Client: The site on this Leotiomyceta glutathione peroxidase is mostly loops, with aromatic and aliphatic side chains lying among charged and polar ones. How does a nanobody cover the greasy parts while satisfying their polar neighbours?

The target is: MAACKESPFYNFKVLDRNGREYPLSSTKGKVVLVVNTASKCSFTAQYQGLEDIYRQLREQYEEGFVILGFPCNQFLRQEPGSNDEIQSFCQLNYGVTFPVLAKVNVNGGQTAPIYRWLKKQKRESLGCRRITWNFTKFVIDRHGRVRSRWSPTRKPENLEAHLVELLKEH

The starting nanobody is: EVQLVESGGGLVQPGGSLTLSCAASGFTFIDYIMAWYRQAPGKKRELVAGISSPGYTTYMDSVKGRFTISRDNAKNSVYLQMNSLRAEDTAVYYCAAQYLDDPDIEYWGQGTLVTVSS

Folding the sequences together gives this model.
Amino acid sequence: MAACKESPFYNFKVLDRNGREYPLSSTKGKVVLVVNTASKCSFTAQYQGLEDIYRQLREQYEEGFVILGFPCNQFLRQEPGSNDEIQSFCQLNYGVTFPVLAKVNVNGGQTAPIYRWLKKQKRESLGCRRITWNFTKFVIDRHGRVRSRWSPTRKPENLEAHLVELLKEH
Amino acid sequence: EVQLVESGGGLVQPGGSLTLSCAASGFTFIDYIMAWYRQAPGKKRELVAGISSPGYTTYMDSVKGRFTISRDNAKNSVYLQMNSLRAEDTAVYYCAAQYLDDPDIEYWGQGTLVTVSS
């Protein structure tokens, strides 16, 4: 008889900063925080909070937690640089150690398949499926289920308790 | 017919304040990110401030803390409060509308001149 269906999350094709496939299957069993990012946004300082929580939770749960940054230029062209320039910005200004992937579209006809799926799983608080701005967050549990979506104004440090809850499952 | 009509430009002394207004018509305002751009003589047009439909904002570094963008979705209007004006703020200011998440500006206003004279 049919086995439990694996989450579609693990099968989407996404590219790393070098244009090579980043295997989402490597995130099986991990809590994943997905964030669309920009280097020239008023929320760009959130990179610091993202890195802080990344290091803190990795200290406690090791490979059980990962953050995936998806640069996006769709909001007033606030991420205009190449993937290499984006990576250098993140490392030099914020010491980012979590994966920052290749730039994607999150809305419109060219939306990356992973974002098309994420938007169908969770809506923002007023019911909107579209990504409304830079630094929108999705939280995926250890089984690839989208558990929550958070607006750009939710600071990364304010997600810690929620992330820990999901990390303790299993 | 789509219109973006700026007003409020003029001559102001350094350290002064000015409020720019942009009245929009002819499109579904809440579907658009609104922005103010400026272009000084001999320079490229640059983003000054932007505001999403839910109210998330961004500012260029040189205007942070001095300029405030706001919008009134009921009046189809966007505003730029400019405080502590400097000579380098002298430019033509353009109201702009970006459809949803398309990075290309779809509509531009005709511009309003702001002159900060020492």

Consultant: Each candidate is compared with the reference, meaning the best design so far. None of these binders has been made or assayed; structures and outcomes alike are computed.

Client: Should the binder's Asp101→Thr go into affinity maturation?

Consultant: It is optional; predicted binding is about the same. In CDR3, Asp101 rests against target Asn107. Threonine keeps that contact and adds one with target Gly108, while its backbone hydrogen-bonds to target Gln74. The additions bring no evident gain, so aspartate stays.

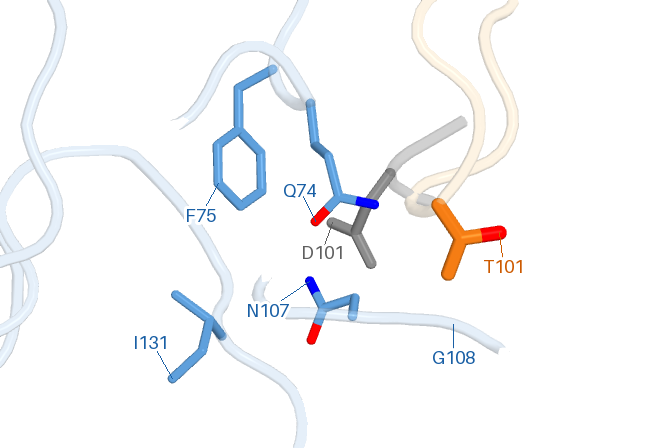
Asp101→Thr, with the old side chain gray, the new one orange, and target residues including Gln74, Asn107 and Gly108 blue. Throughout, dashed lines are the polar contacts of just the one model drawn; the text goes by what most predictions agree on, which may be fewer bonds.

Client: Would Gln98→Phe bind more weakly than the reference, or more strongly?

Consultant: Much more strongly, by prediction. This CDR3 glutamine hydrogen-bonds to the backbone of target Gln74 and Leu76. Phenylalanine gives up those bonds but still lies against Leu76, which probably suits a hydrophobic partner. Nearby, binder Asp101 gains a backbone hydrogen bond with target Gly108 and a salt bridge with target Arg130, and binder Pro103 meets target Gln74. This becomes the reference.

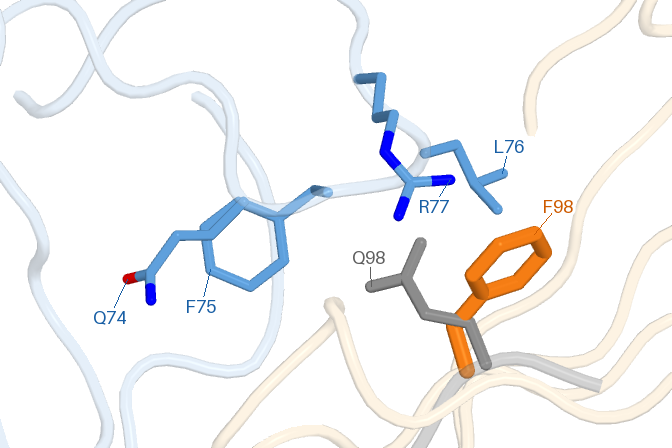
Gln98→Phe beside target Gln74, Phe75, Leu76 and Arg77.

Client: Is Pro103→Ser a stronger or a weaker candidate?

Consultant: Weaker, the predictions suggest. Serine keeps this CDR3 position's backbone hydrogen bond to target Arg77 but loses the contact with target Gln74. Binder Asp101 also loses its bond to target Gly108, so proline's rigid ring may help shape the loop.

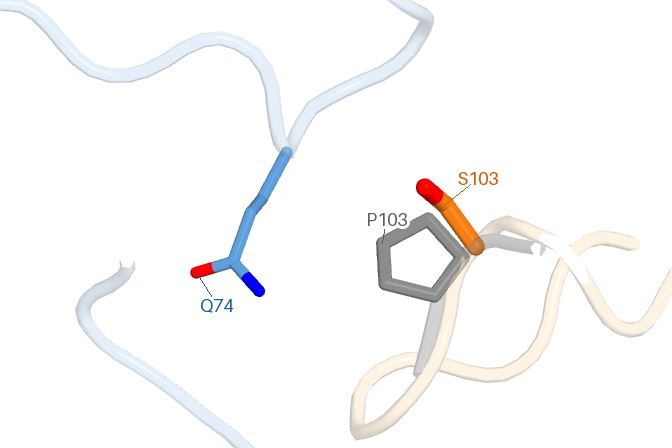
Pro103→Ser beside target Gln74.

Client: What would you expect Tyr56→Leu to do to binding?

Consultant: I expect it to weaken it greatly. In CDR2, Tyr56 hydrogen-bonds to target Glu124 and lies against target Trp133, Pro152 and Thr153. Leucine touches target Phe43, Trp133 and Pro152, but loses Glu124 and Thr153, while binder Pro54 leaves target Thr132. Hydrophobicity alone apparently cannot replace the broad ring and its hydroxyl.

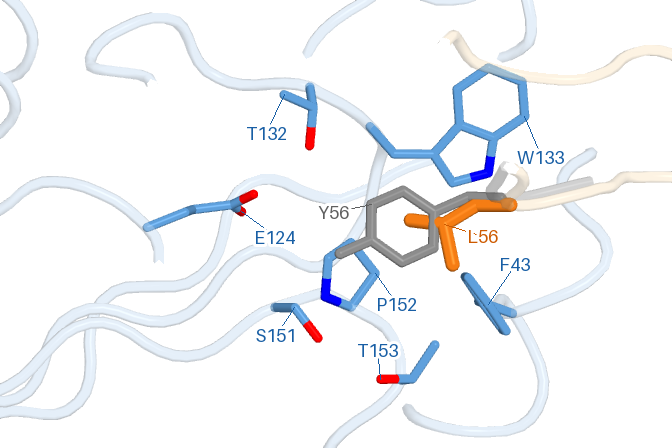
Tyr56→Leu among target Phe43, Glu124, Trp133, Pro152 and Thr153.

Client: Is Ser52→Pro a stronger or weaker binder than the reference?

Consultant: Far weaker, as modelled. Either residue at this CDR2 position touches target Trp133, but with proline, binder Ile33 loses target Phe75, binder Pro54 loses target Thr132, and binder Tyr56 loses its hydrogen bond to target Glu124. In this setting, proline's constrained backbone seems to displace its neighbours.

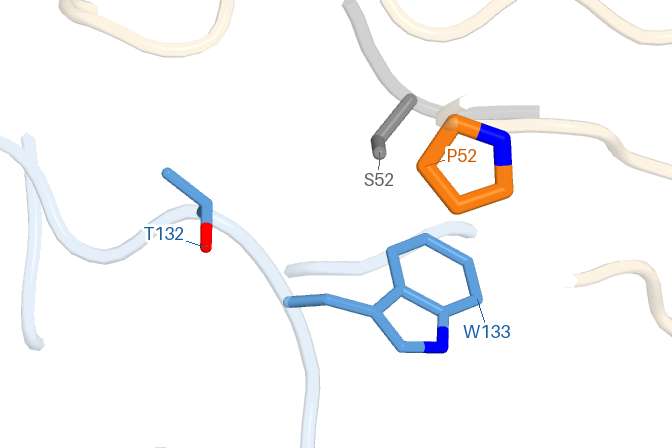
Ser52→Pro beside target Thr132 and Trp133.

Client: Any binding benefit from Asp101→Glu?

Consultant: No predicted benefit, and no harm. Glutamate preserves the salt bridge to target Arg130 and the backbone bond with target Gly108, and adds another hydrogen bond to that glycine. Ordering a longer side chain may offset the extra bond. Aspartate stays.

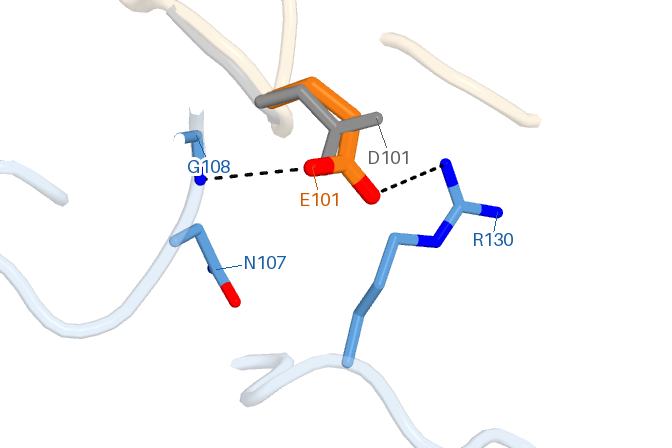
Asp101→Glu near target Asn107, Gly108 and Arg130.

Client: Should Ser52→Asn be taken forward?

Consultant: No; it is predicted to undermine binding badly. Asparagine still touches target Trp133 and adds a hydrogen bond to the backbone of target Thr132, while binder Thr58 loses its packing against target Gln78. The contacts do not readily explain so large a drop.

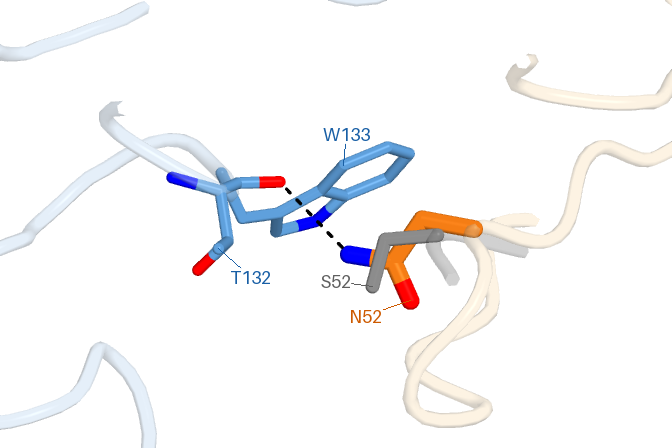
Ser52→Asn beside target Thr132 and Trp133.

Client: Would Pro103→Thr bind more weakly or more strongly?

Consultant: More weakly, I expect. Like serine, threonine keeps the backbone bond to target Arg77 but loses target Gln74, and binder Asp101 again loses its bond to target Gly108. Matching losses from two replacements suggest that the proline ring itself matters.

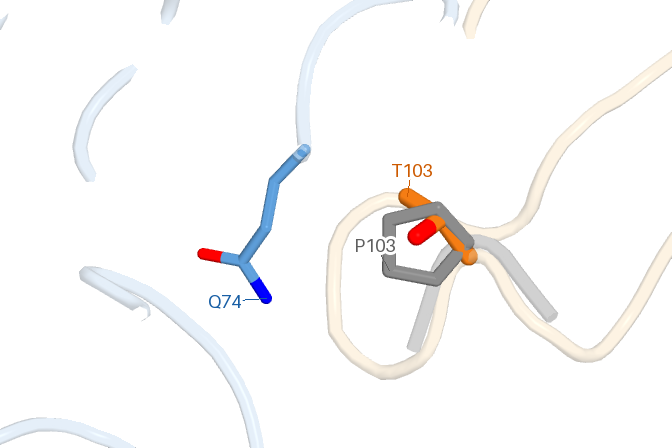
Pro103→Thr beside target Gln74.

Client: Does Thr58→Asp make a stronger or a weaker candidate?

Consultant: Stronger, by prediction. Both residues at this CDR2 position hydrogen-bond to target Ser42 and Gln78, but aspartate shifts the packing from target Gln78 and Trp133 to target Cys41 and Ser42. Its carboxylate may be the better acceptor for these polar groups. Elsewhere, binder Asp101 settles against target Gly108, and binder Tyr59 loses a backbone bond to target Ser42. Asp58 joins Phe98 in the reference.

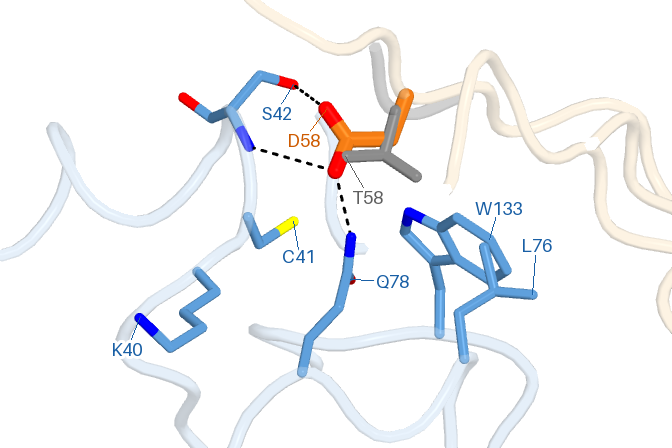
Thr58→Asp among target Cys41, Ser42, Gln78 and Trp133.

Client: What, if anything, should Asp58→Met do to binding?

Consultant: It is expected to weaken it sharply. Methionine lies against target Gln78 and Trp133, as threonine does, but forfeits the hydrogen bonds to target Ser42 and Gln78. Greasy contact seems a poor exchange for that polar network.

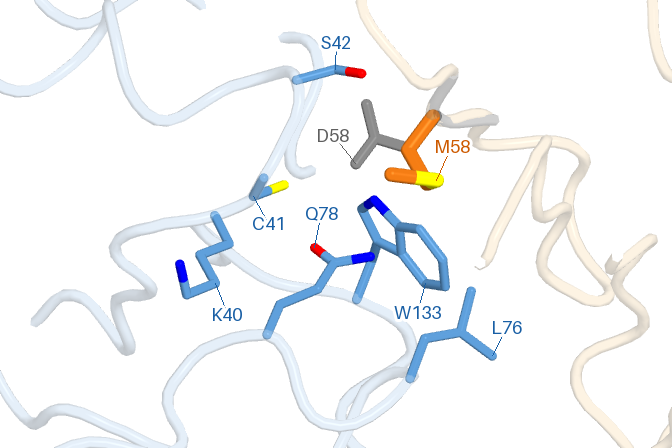
Asp58→Met among target Cys41, Ser42, Gln78 and Trp133.

Client: With Asp58 in place, is Tyr56→Leu stronger or weaker than the reference?

Consultant: Weaker, as computed. Here tyrosine spans target Trp133, Ser151, Pro152 and Thr153, while leucine reaches only Trp133 and Pro152. Tyrosine has no hydrogen bond to target Glu124 in this reference, so the ring's coverage probably has value of its own.

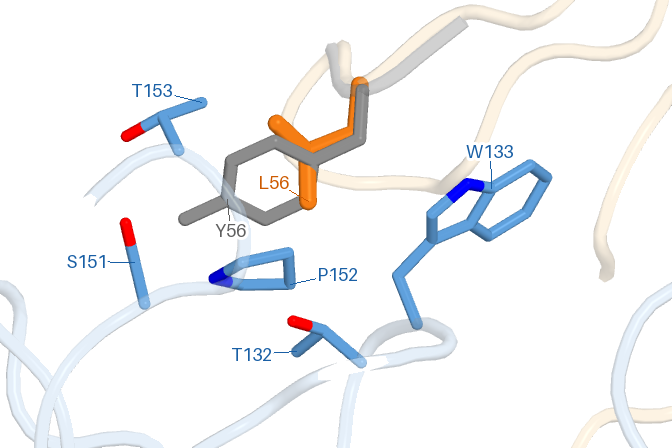
Tyr56→Leu against target Trp133, Ser151, Pro152 and Thr153.

Client: Any benefit from Leu100→Gly?

Consultant: None; it is a predicted liability. This CDR3 leucine rests on target Phe75 and Arg130, whereas glycine only grazes target Asn107 and Arg130. Binder Asp101 also loses its packing against target Gly108, and binder Asp104 its salt bridge with target Arg77. Removing the side chain probably both uncovers hydrophobic surface and loosens the loop.

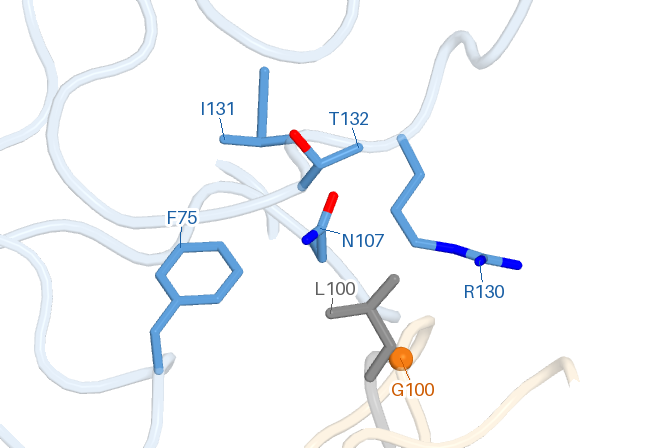
Leu100→Gly near target Phe75, Asn107 and Arg130.

Client: Should Asp101→Thr be added to the present reference?

Consultant: No; here it is predicted to undermine binding. Aspartate now touches target Gly108 and pairs with target Arg130, while threonine scarcely reaches either. The starting design has no such salt bridge to lose, which may explain why the same substitution is neutral there.

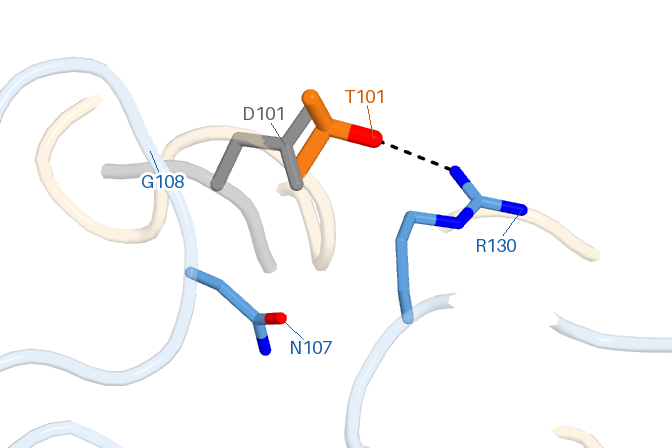
Asp101→Thr near target Asn107, Gly108 and Arg130.

Client: Would Ser52→Pro bind more weakly or more strongly than this reference?

Consultant: More strongly, the predictions say. Position 52 still touches target Trp133, and the gains lie elsewhere: binder Ala35 meets target Leu76, binder Asp58 meets target Trp133, and binder Tyr59 recovers its backbone bond to target Ser42. This candidate differs from the earlier Pro52 candidate only by Thr58→Asp, so aspartate may seat CDR2 in a way that proline can reinforce. Pro52 enters the reference.

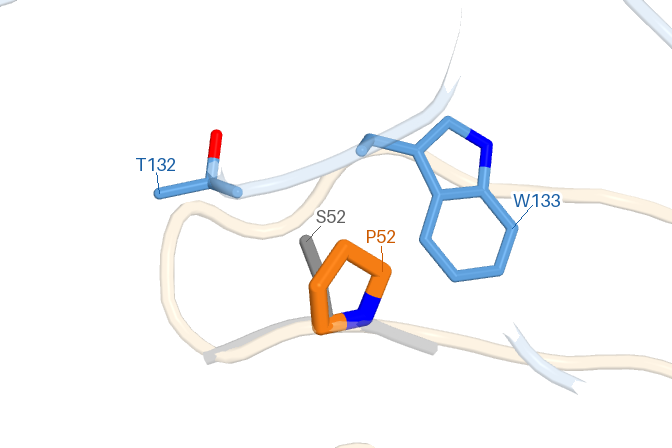
Ser52→Pro next to target Thr132 and Trp133.

Client: Would Pro54→Leu be a stronger or a weaker candidate?

Consultant: Weaker, as modelled. Both residues touch target Thr132, but with leucine, binder Tyr59 loses its backbone bond to target Ser42. Proline may be holding CDR2 in shape, and it stays.

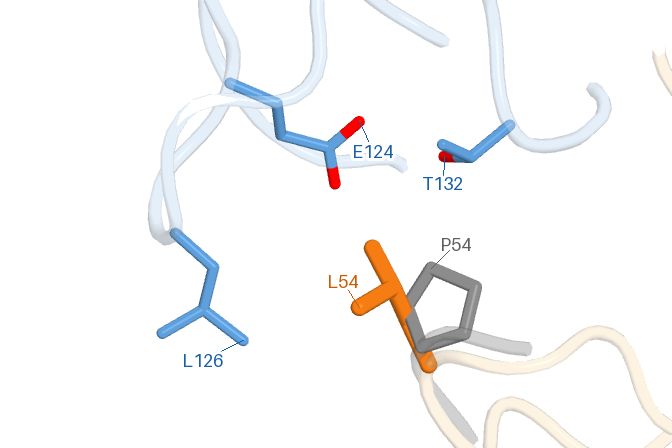
Pro54→Leu near target Glu124, Leu126 and Thr132.

Client: Which design comes out best overall?

Consultant: The one combining Ser52→Pro, Thr58→Asp and Gln98→Phe. It is predicted to bind far better than the start, and its interface is modelled with confidence.

Its sequence is: EVQLVESGGGLVQPGGSLTLSCAASGFTFIDYIMAWYRQAPGKKRELVAGIPSPGYTDYMDSVKGRFTISRDNAKNSVYLQMNSLRAEDTAVYYCAAFYLDDPDIEYWGQGTLVTVSS

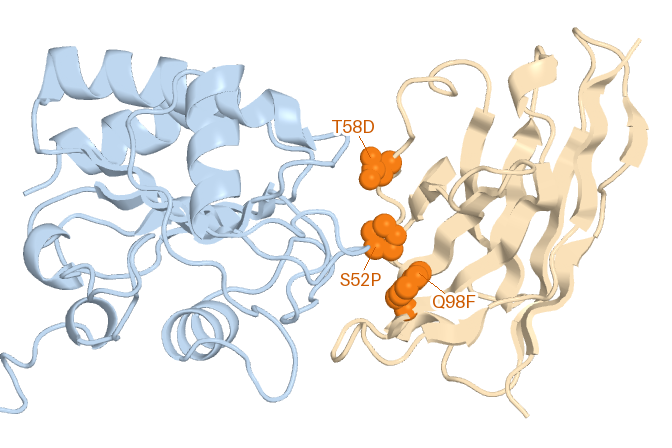
The final complex, with the target pale blue, the binder pale orange, and the substituted side chains Pro52, Asp58 and Phe98 as orange spheres.

Client: What does this target want from a binder?

Consultant: The predictions favor hydrophobic cover for target Phe75, Leu76 and Trp133, supplied by binder Phe98 and Leu100 along with Ile33, Ala35, Leu47 and Pro52. Beside that, they favor tyrosine's broad ring at binder position 56, spanning target Trp133 and Ser151 through Thr153, and a short hydrogen-bond acceptor, aspartate, at binder position 58, facing target Ser42 and Gln78.

Acidic side chains meet the target's arginines. Aspartate or glutamate at binder position 101 pairs with target Arg130, as does binder Asp31, while binder Asp104 and Glu106 pair with target Arg77, though only position 101 is varied here. Prolines are favored at binder positions 54 and 103, probably for loop shape, and at 52 when Asp58 accompanies it.

In the binder, the predictions argue against leucine at 54 or 56, methionine at 58, glycine at 100, serine or threonine at 103, asparagine at 52, and Pro52 alongside Thr58. They also favor keeping the charge at 101 once its salt bridge forms, so each substitution is best judged in the design that will carry it.